# Tuning a minibinder against a phage integrase family protein

The target, a phage integrase family protein from Rhodobacterales: MPDLTERGFVATKPWPDWMLEALANAPDDVRIAGELIRGTGQRPAASIKMLRSVFKGEWVSITDEKGDKTFDIYCPARLRMLVESLEKGPRHVLAKSENAPRSYDSVEKSFRAWRTTLVDLAKEHGDYARRYTLHALLRRLSGAAGRELQTCRRSSCSARIRSSAV

The starting binder, 64 residues long: NYENVSEKDFQKAFEQALKKAKKKGLSGKKARAFMKREMGFEETSDKEFQDIYDEEYKEYKKSQ

A model of the two together, with the target as the first chain:
Amino acid sequence: MPDLTERGFVATKPWPDWMLEALANAPDDVRIAGELIRGTGQRPAASIKMLRSVFKGEWVSITDEKGDKTFDIYCPARLRMLVESLEKGPRHVLAKSENAPRSYDSVEKSFRAWRTTLVDLAKEHGDYARRYTLHALLRRLSGAAGRELQTCRRSSCSARIRSSAV
Amino acid sequence: NYENVSEKDFQKAFEQALKKAKKKGLSGKKARAFMKREMGFEETSDKEFQDIYDEEYKEYKKSQ
């Protein structure tokens, strides 16, 4: 039996197209979390706790993990439209209450529940949904064959990249 | 590059990682930490991998 672990064969892979498409029908908390990760390229915990105030039209203000530096990245139209569609009032994009975001653990639990509904769809594609984590969504962005979106910082973001991002 | 992985292939990879942990004399938390790295789930939370492990281990035991 070949060693299926040695080359990252089963390791976290980028989300496949079938799973990205299924995300549109996920429960709101899972869908919003997924779109935040997908559109900003930030780790799940950072994405889930984003304030609405960091979304400034075409740009999203990102603070690095150390909290020392802030930079703007291009905000894809898809994510911008999602944020604009949400009820105004709460401070966070993915709100638990007026002033608090959902916790990572609560959203991840919802994600796991949604993922279990994908068993038959995954099988249709010869795949297995449990291998895909919220973090694996980030790997979609970094792949050489990444489909539509790349994050780019304001200082280096060309008009061509912005026009291709939806 | 990024081929889909069937449930069968994932379960076999889990079994292979478990056998490697046993060969190294690991058990419990240390075996799970080893398997997490071996299967490429380094950036997955320990809690999320624990849930994956528990479900796959249940299926593994049924096959014994």

The site includes the target's N-terminal stretch (M1 to P16), an arginine-bearing helix (Y104 to R115) and the segment from H125 to H135. The binder meets it with three helices and two loops.

All structures here are predictions, and every effect on binding comes from a computed interface score rather than an experiment. Each candidate makes one or two changes to the reference, the best binder so far, and is compared with it.

## 1. D9→N/F10→W

In the binder's first helix, D9 rests on target L4 and F9, and F10 on target V10, Y128 and R131. What follows from removing the charge and enlarging the ring?

The candidate is inferior by the score. It has no reliable pose, and either change could be responsible.

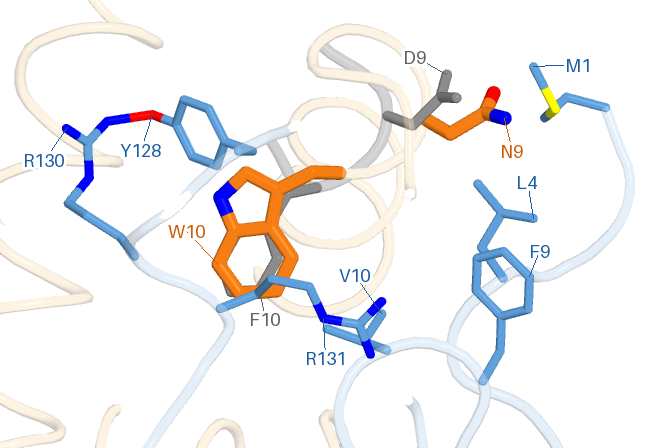
D9→N/F10→W near target L4, F9, V10 and Y128, with old side chains gray, new ones orange and target residues blue. Dashes in these pictures mark polar contacts in a single prediction; the discussion ignores those that don't recur across predictions.

## 2. E38→M/I52→V

E38, in the second helix, hydrogen-bonds to target T5 near the like-charged D3, while I52, in the third, leans on target R130. How do methionine and valine compare?

The score is about level, so the reference stays. Both new residues only graze their partners, but contacts appear with target T133 and L134, perhaps offsetting the losses.

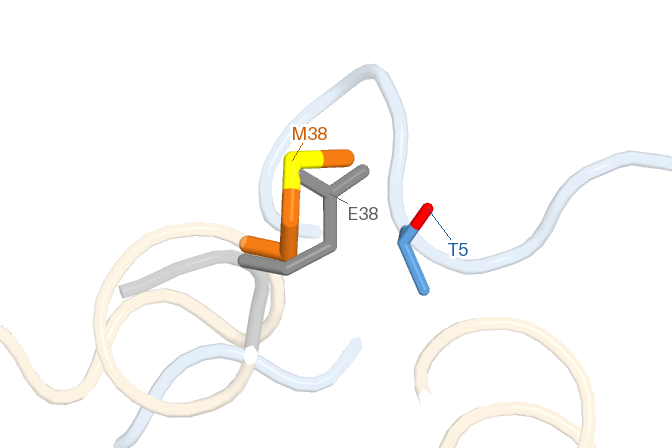
E38→M beside target T5.

## 3. E48→D

E48, in the third helix, lies against target T133 and the like-charged E108. Does a shorter acid make a difference?

This candidate is superior by the score and becomes the reference. D48 remains near target E108 but now meets R112 and forms a salt bridge with R115. That pairing probably outweighs the contacts lost with target R130.

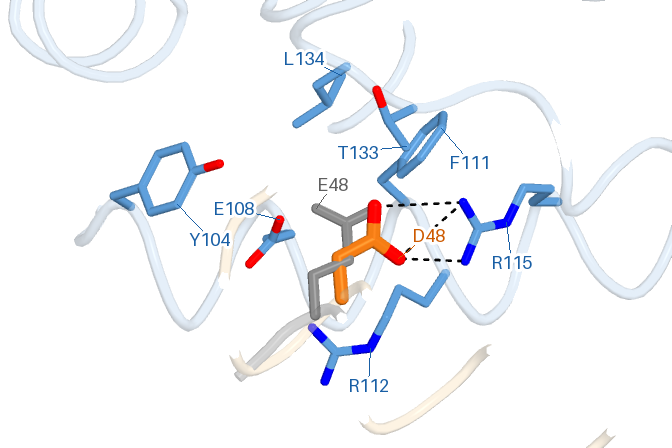
E48→D among target E108, R112, R115 and T133.

## 4. Y2→D/V5→W

In the binder's opening loop, Y2 touches target K13 and P14. V5 nestles against target F9, V10 and R131, with backbone hydrogen bonds to D127 and Y128. What do an acid and a large ring do here?

By the model, binding is far less likely, and no dependable pose emerges. Tryptophan may crowd the backbone pairing, though the loss of tyrosine could also matter.

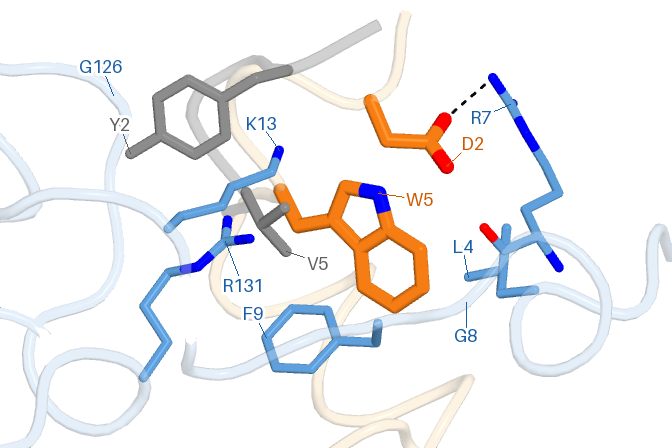
Y2→D/V5→W near target F9, K13 and R131.

## 5. S6→V/F10→D

Loop residue S6 brushes target G126 and Y128, and F10 lies on target V10 and Y128. How does the binder fare with valine and aspartate?

It is far inferior by the score, with its placement uncertain. A charge would plausibly suit this nonpolar patch poorly, but the two changes cannot be separated.

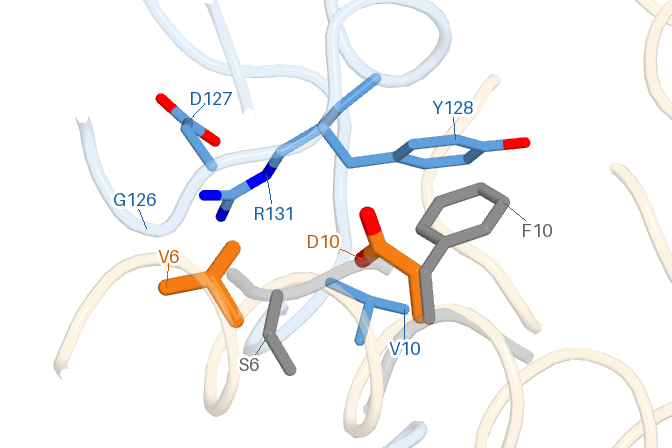
S6→V/F10→D laid onto the reference pose, near target V10, G126 and Y128.

## 6. D9→M

D9 now only skims target L4, F9 and V10. Is methionine a match for these nonpolar neighbors?

The model finds this candidate much less likely to bind and cannot place it confidently. The light contacts of D9 do not explain so large a drop.

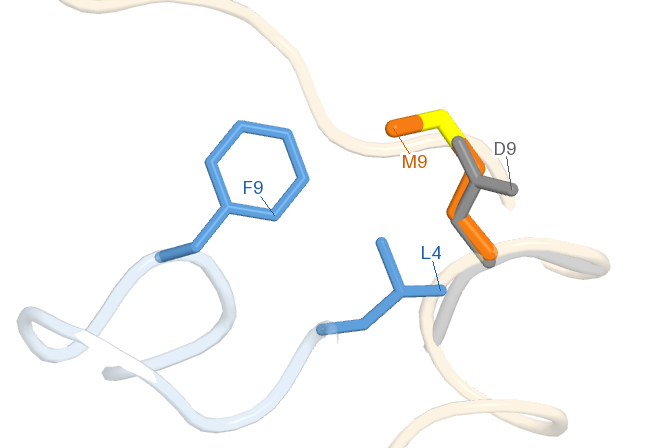
D9→M beside target L4 and F9.

## 7. K20→R

K20, in the first helix, forms a salt bridge with target D3 and a hydrogen bond with T5. What happens with another positive side chain?

The score ranks it inferior. R20 keeps both bonds, but binder Q16 loses its packing on target D3, and binder E38 its hydrogen bond to target T5. The broader arginine tip may disturb these neighbors.

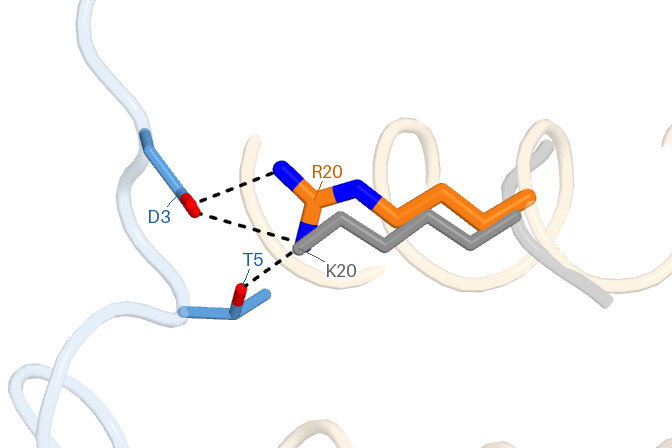
K20→R with target D3 and T5.

## 8. A17→M

A17, in the same helix, is just within reach of target T5. What does a longer side chain bring?

Binding becomes less likely, by the model. M17 does press on target T5, yet the binder loses contacts with target M1, P2 and V10, suggesting that the bulk nudges the helix aside.

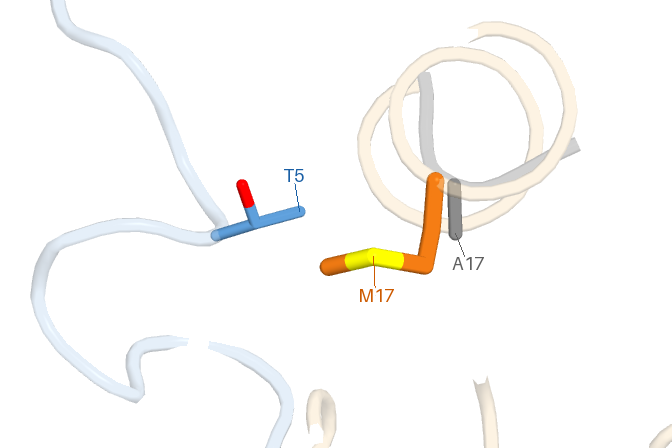
A17→M beside target T5.

## 9. E56→Y

E56, in the third helix, lies against target Y128 and hydrogen-bonds to it. How does a second tyrosine compare?

The candidate is far inferior by the score and lacks a trustworthy pose. The carboxylate probably offers a hydrogen bond that the stiff ring cannot reproduce from this position.

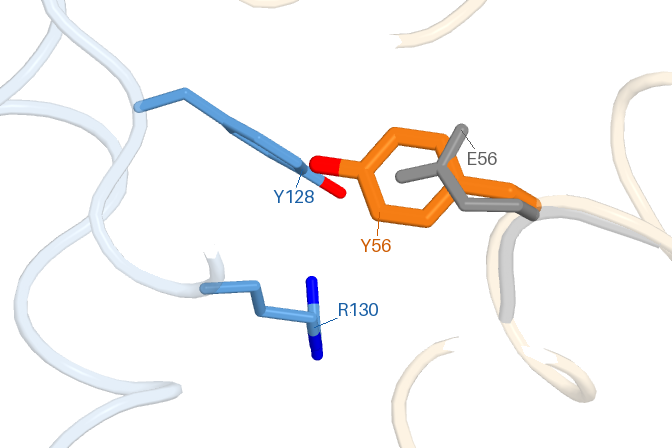
E56→Y laid onto the reference pose, near target Y128 and R130.

## 10. F41→R/S45→H

In the loop before the third helix, F41 covers target A11, T12 and T133, and S45 hydrogen-bonds to target E108. What is the effect of arginine and histidine?

By the model, this binder is far less likely to bind, and its pose is unresolved. Lost aromatic packing, a lost hydroxyl or both may be responsible.

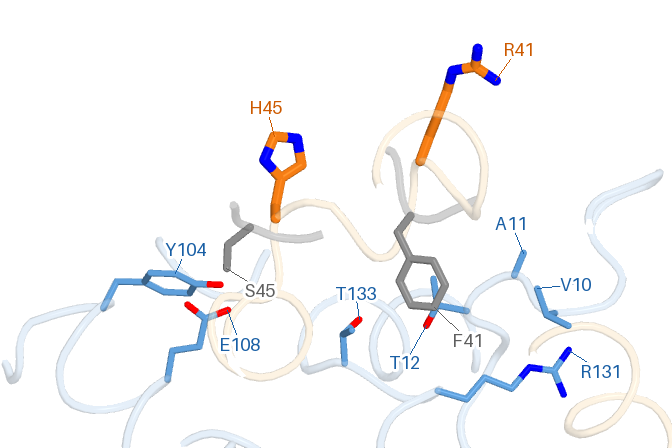
F41→R/S45→H laid onto the reference pose, near target A11, T12, E108 and T133.

## 11. F41→M/K47→Y

F41 sits on target A11, T12 and T133, while K47, in the third helix, forms a salt bridge with target D105. Do methionine and tyrosine shift the outcome?

The score marks the pair as far inferior, with no convincing placement. Both candidates lacking F41 fare badly, hinting that its ring matters, but each carries a second change.

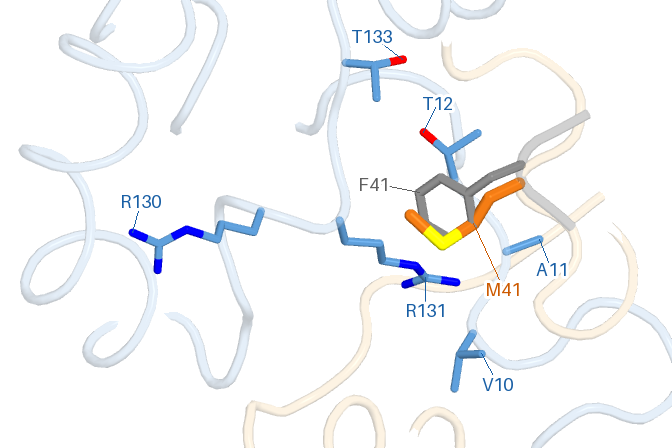
F41→M laid onto the reference pose, near target A11, T12 and T133.

## 12. V5→M

V5 fits against target F9, V10 and R131 while its backbone pairs with target Y128. What about a longer, unbranched side chain?

Methionine makes binding far less likely, by the model, and leaves the pose in doubt. Valine's branching next to the backbone may favor the extended shape this pairing needs.

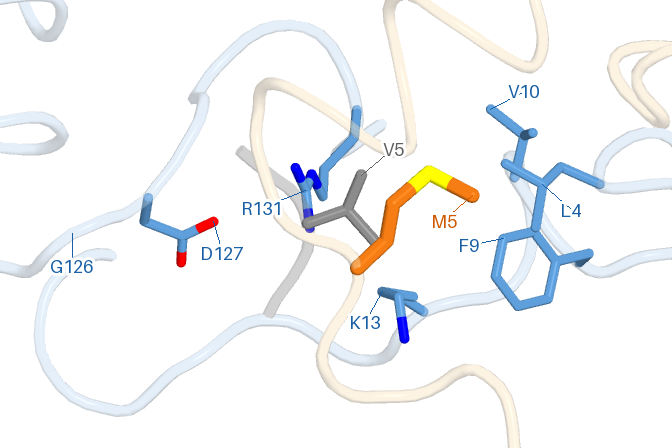
V5→M among target F9, V10 and R131.

## 13. E38→G/K47→F

E38 hydrogen-bonds to target T5, and K47 pairs with target D105. How do glycine and phenylalanine perform in their places?

They are far inferior by the score, and no firm pose results. Since E38→M was tolerated in candidate 2, the lost hydrogen bond is an unlikely sole cause. Glycine may loosen the helix, or the ring may fit badly.

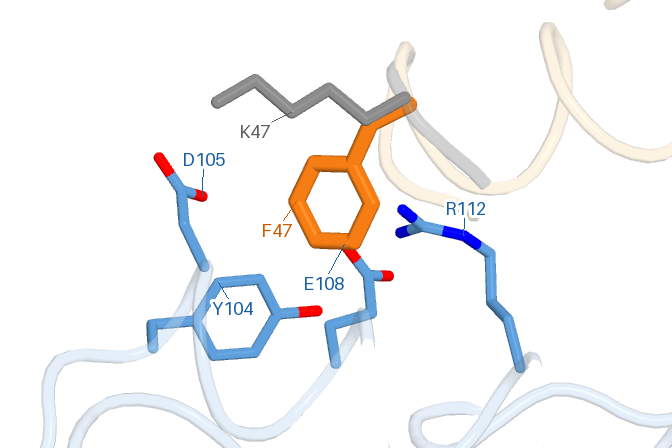
K47→F laid onto the reference pose, near target D105, E108 and R112.

## 14. S45→Q

S45 hydrogen-bonds to target E108 from its loop. What does a longer polar side chain do?

The candidate is less likely to bind, by the model, and its position is uncertain. Glutamine, like the histidine tried earlier, may be too large for a spot that suits serine.

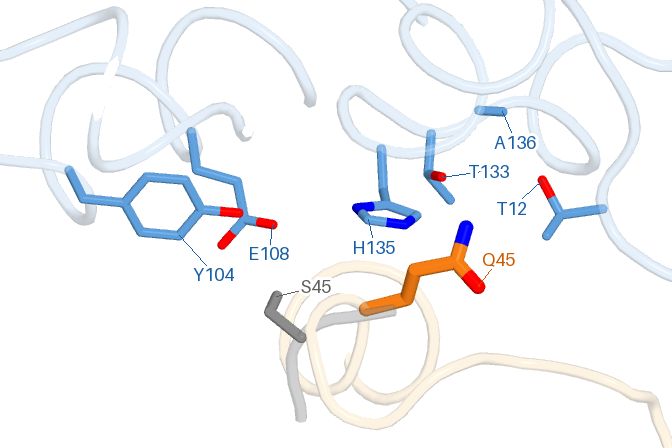
S45→Q laid onto the reference pose, near target Y104, E108 and T133.

## 15. V5→I/E59→K

V5 contacts target F9, V10 and R131, whereas E59, in the third helix, has no lasting target partner. What comes of an added methyl group and a reversed charge?

The result is far superior by the score and becomes the reference. I5 keeps target F9, R131 and the backbone pairing with Y128, perhaps because it branches as valine does. K59 hydrogen-bonds to target Y128 despite the nearby positive R130. A few contacts elsewhere lapse, and neither change can be credited alone.

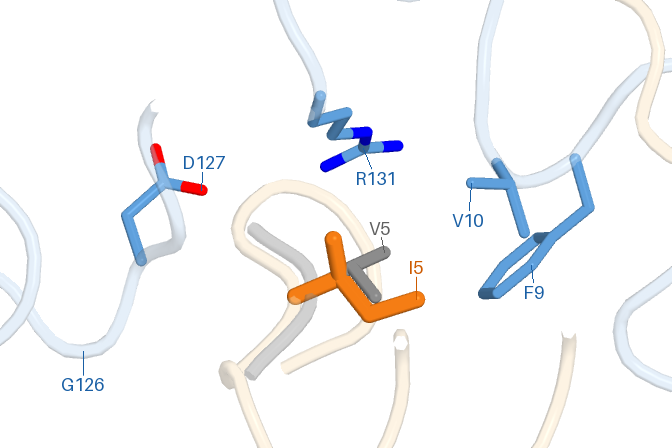
V5→I among target F9, V10 and R131.

## 16. K47→A

K47 still holds its salt bridge with target D105. What happens when it is trimmed to a methyl group?

By the model, this candidate is more likely to bind, and it takes over as the reference. A47 only grazes target E108 and R112, but binder A13 regains target V10 and binder F41 regains target T12, while two contacts elsewhere fade. A small residue may let the binder settle better, which would also fit the poor showing of both pairs with a ring here.

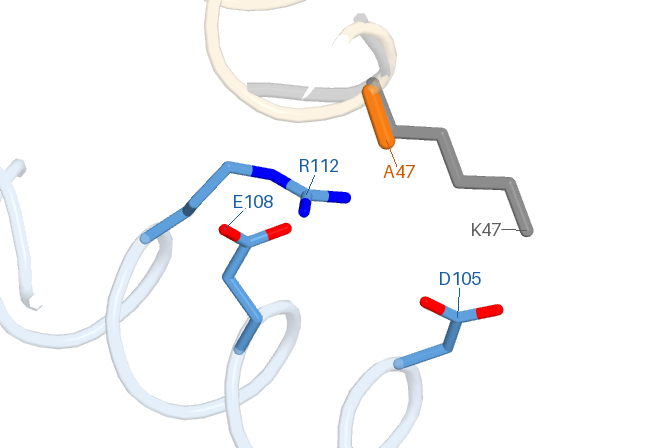
K47→A near target D105, E108 and R112.

## 17. T44→S

Loop residue T44 rests on target T133. Does its methyl group matter?

The two are roughly tied by the score, and the reference is retained. S44 still touches target T133, so the methyl seems dispensable.

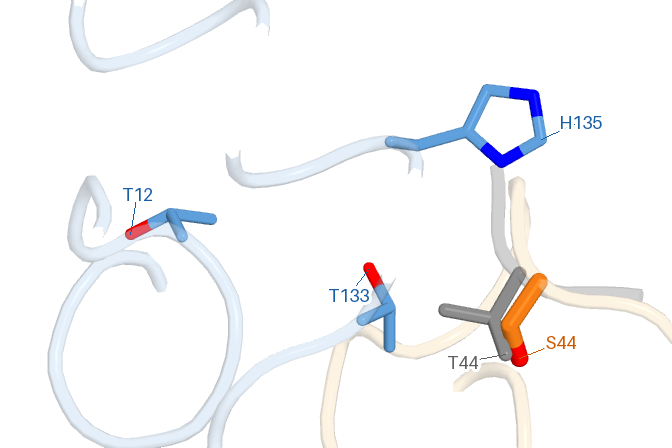
T44→S near target T12, T133 and H135.

## What the predictions favor

The best design is candidate 16, carrying V5→I/K47→A/E48→D/E59→K. It is far superior to the start by the score, and its interface is confidently predicted.

Its sequence: NYENISEKDFQKAFEQALKKAKKKGLSGKKARAFMKREMGFEETSDADFQDIYDEEYKKYKKSQ

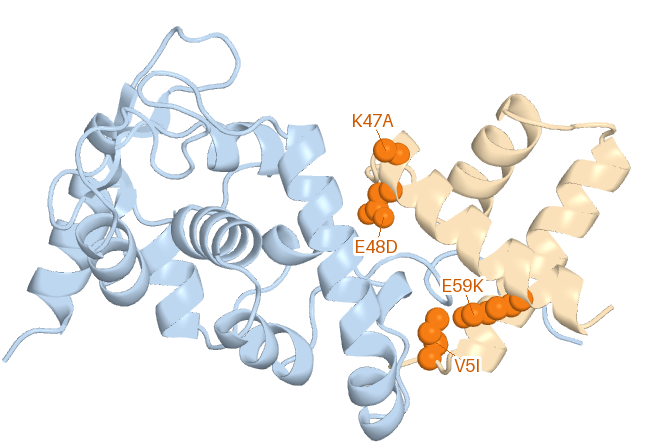
The final complex, with the target pale blue, the binder pale orange and side chains that differ from the start as orange spheres.

Around target V10, Y128 and R131, the predictions favor valine or isoleucine at binder position 5, with its backbone paired to Y128. Binder F10 and F41 supply aromatic packing, although both were changed only in pairs. Target Y128 also takes hydrogen bonds from binder E56 and K59.

Along the target's N-terminus, the model favors lysine at binder position 20 and a small residue at 17, leaving binder Q16 bonded to the target backbone. Against the charged target helix, it favors serine at 45 for E108, alanine at 47 and aspartate at 48 for R115, with binder D51 pairing with target R112.

The changes to avoid mostly add bulk: methionine at binder positions 5, 9 or 17, arginine at 20, glutamine at 45 and tyrosine at 56. Positions 38, 44 and 52 appear to allow some variation.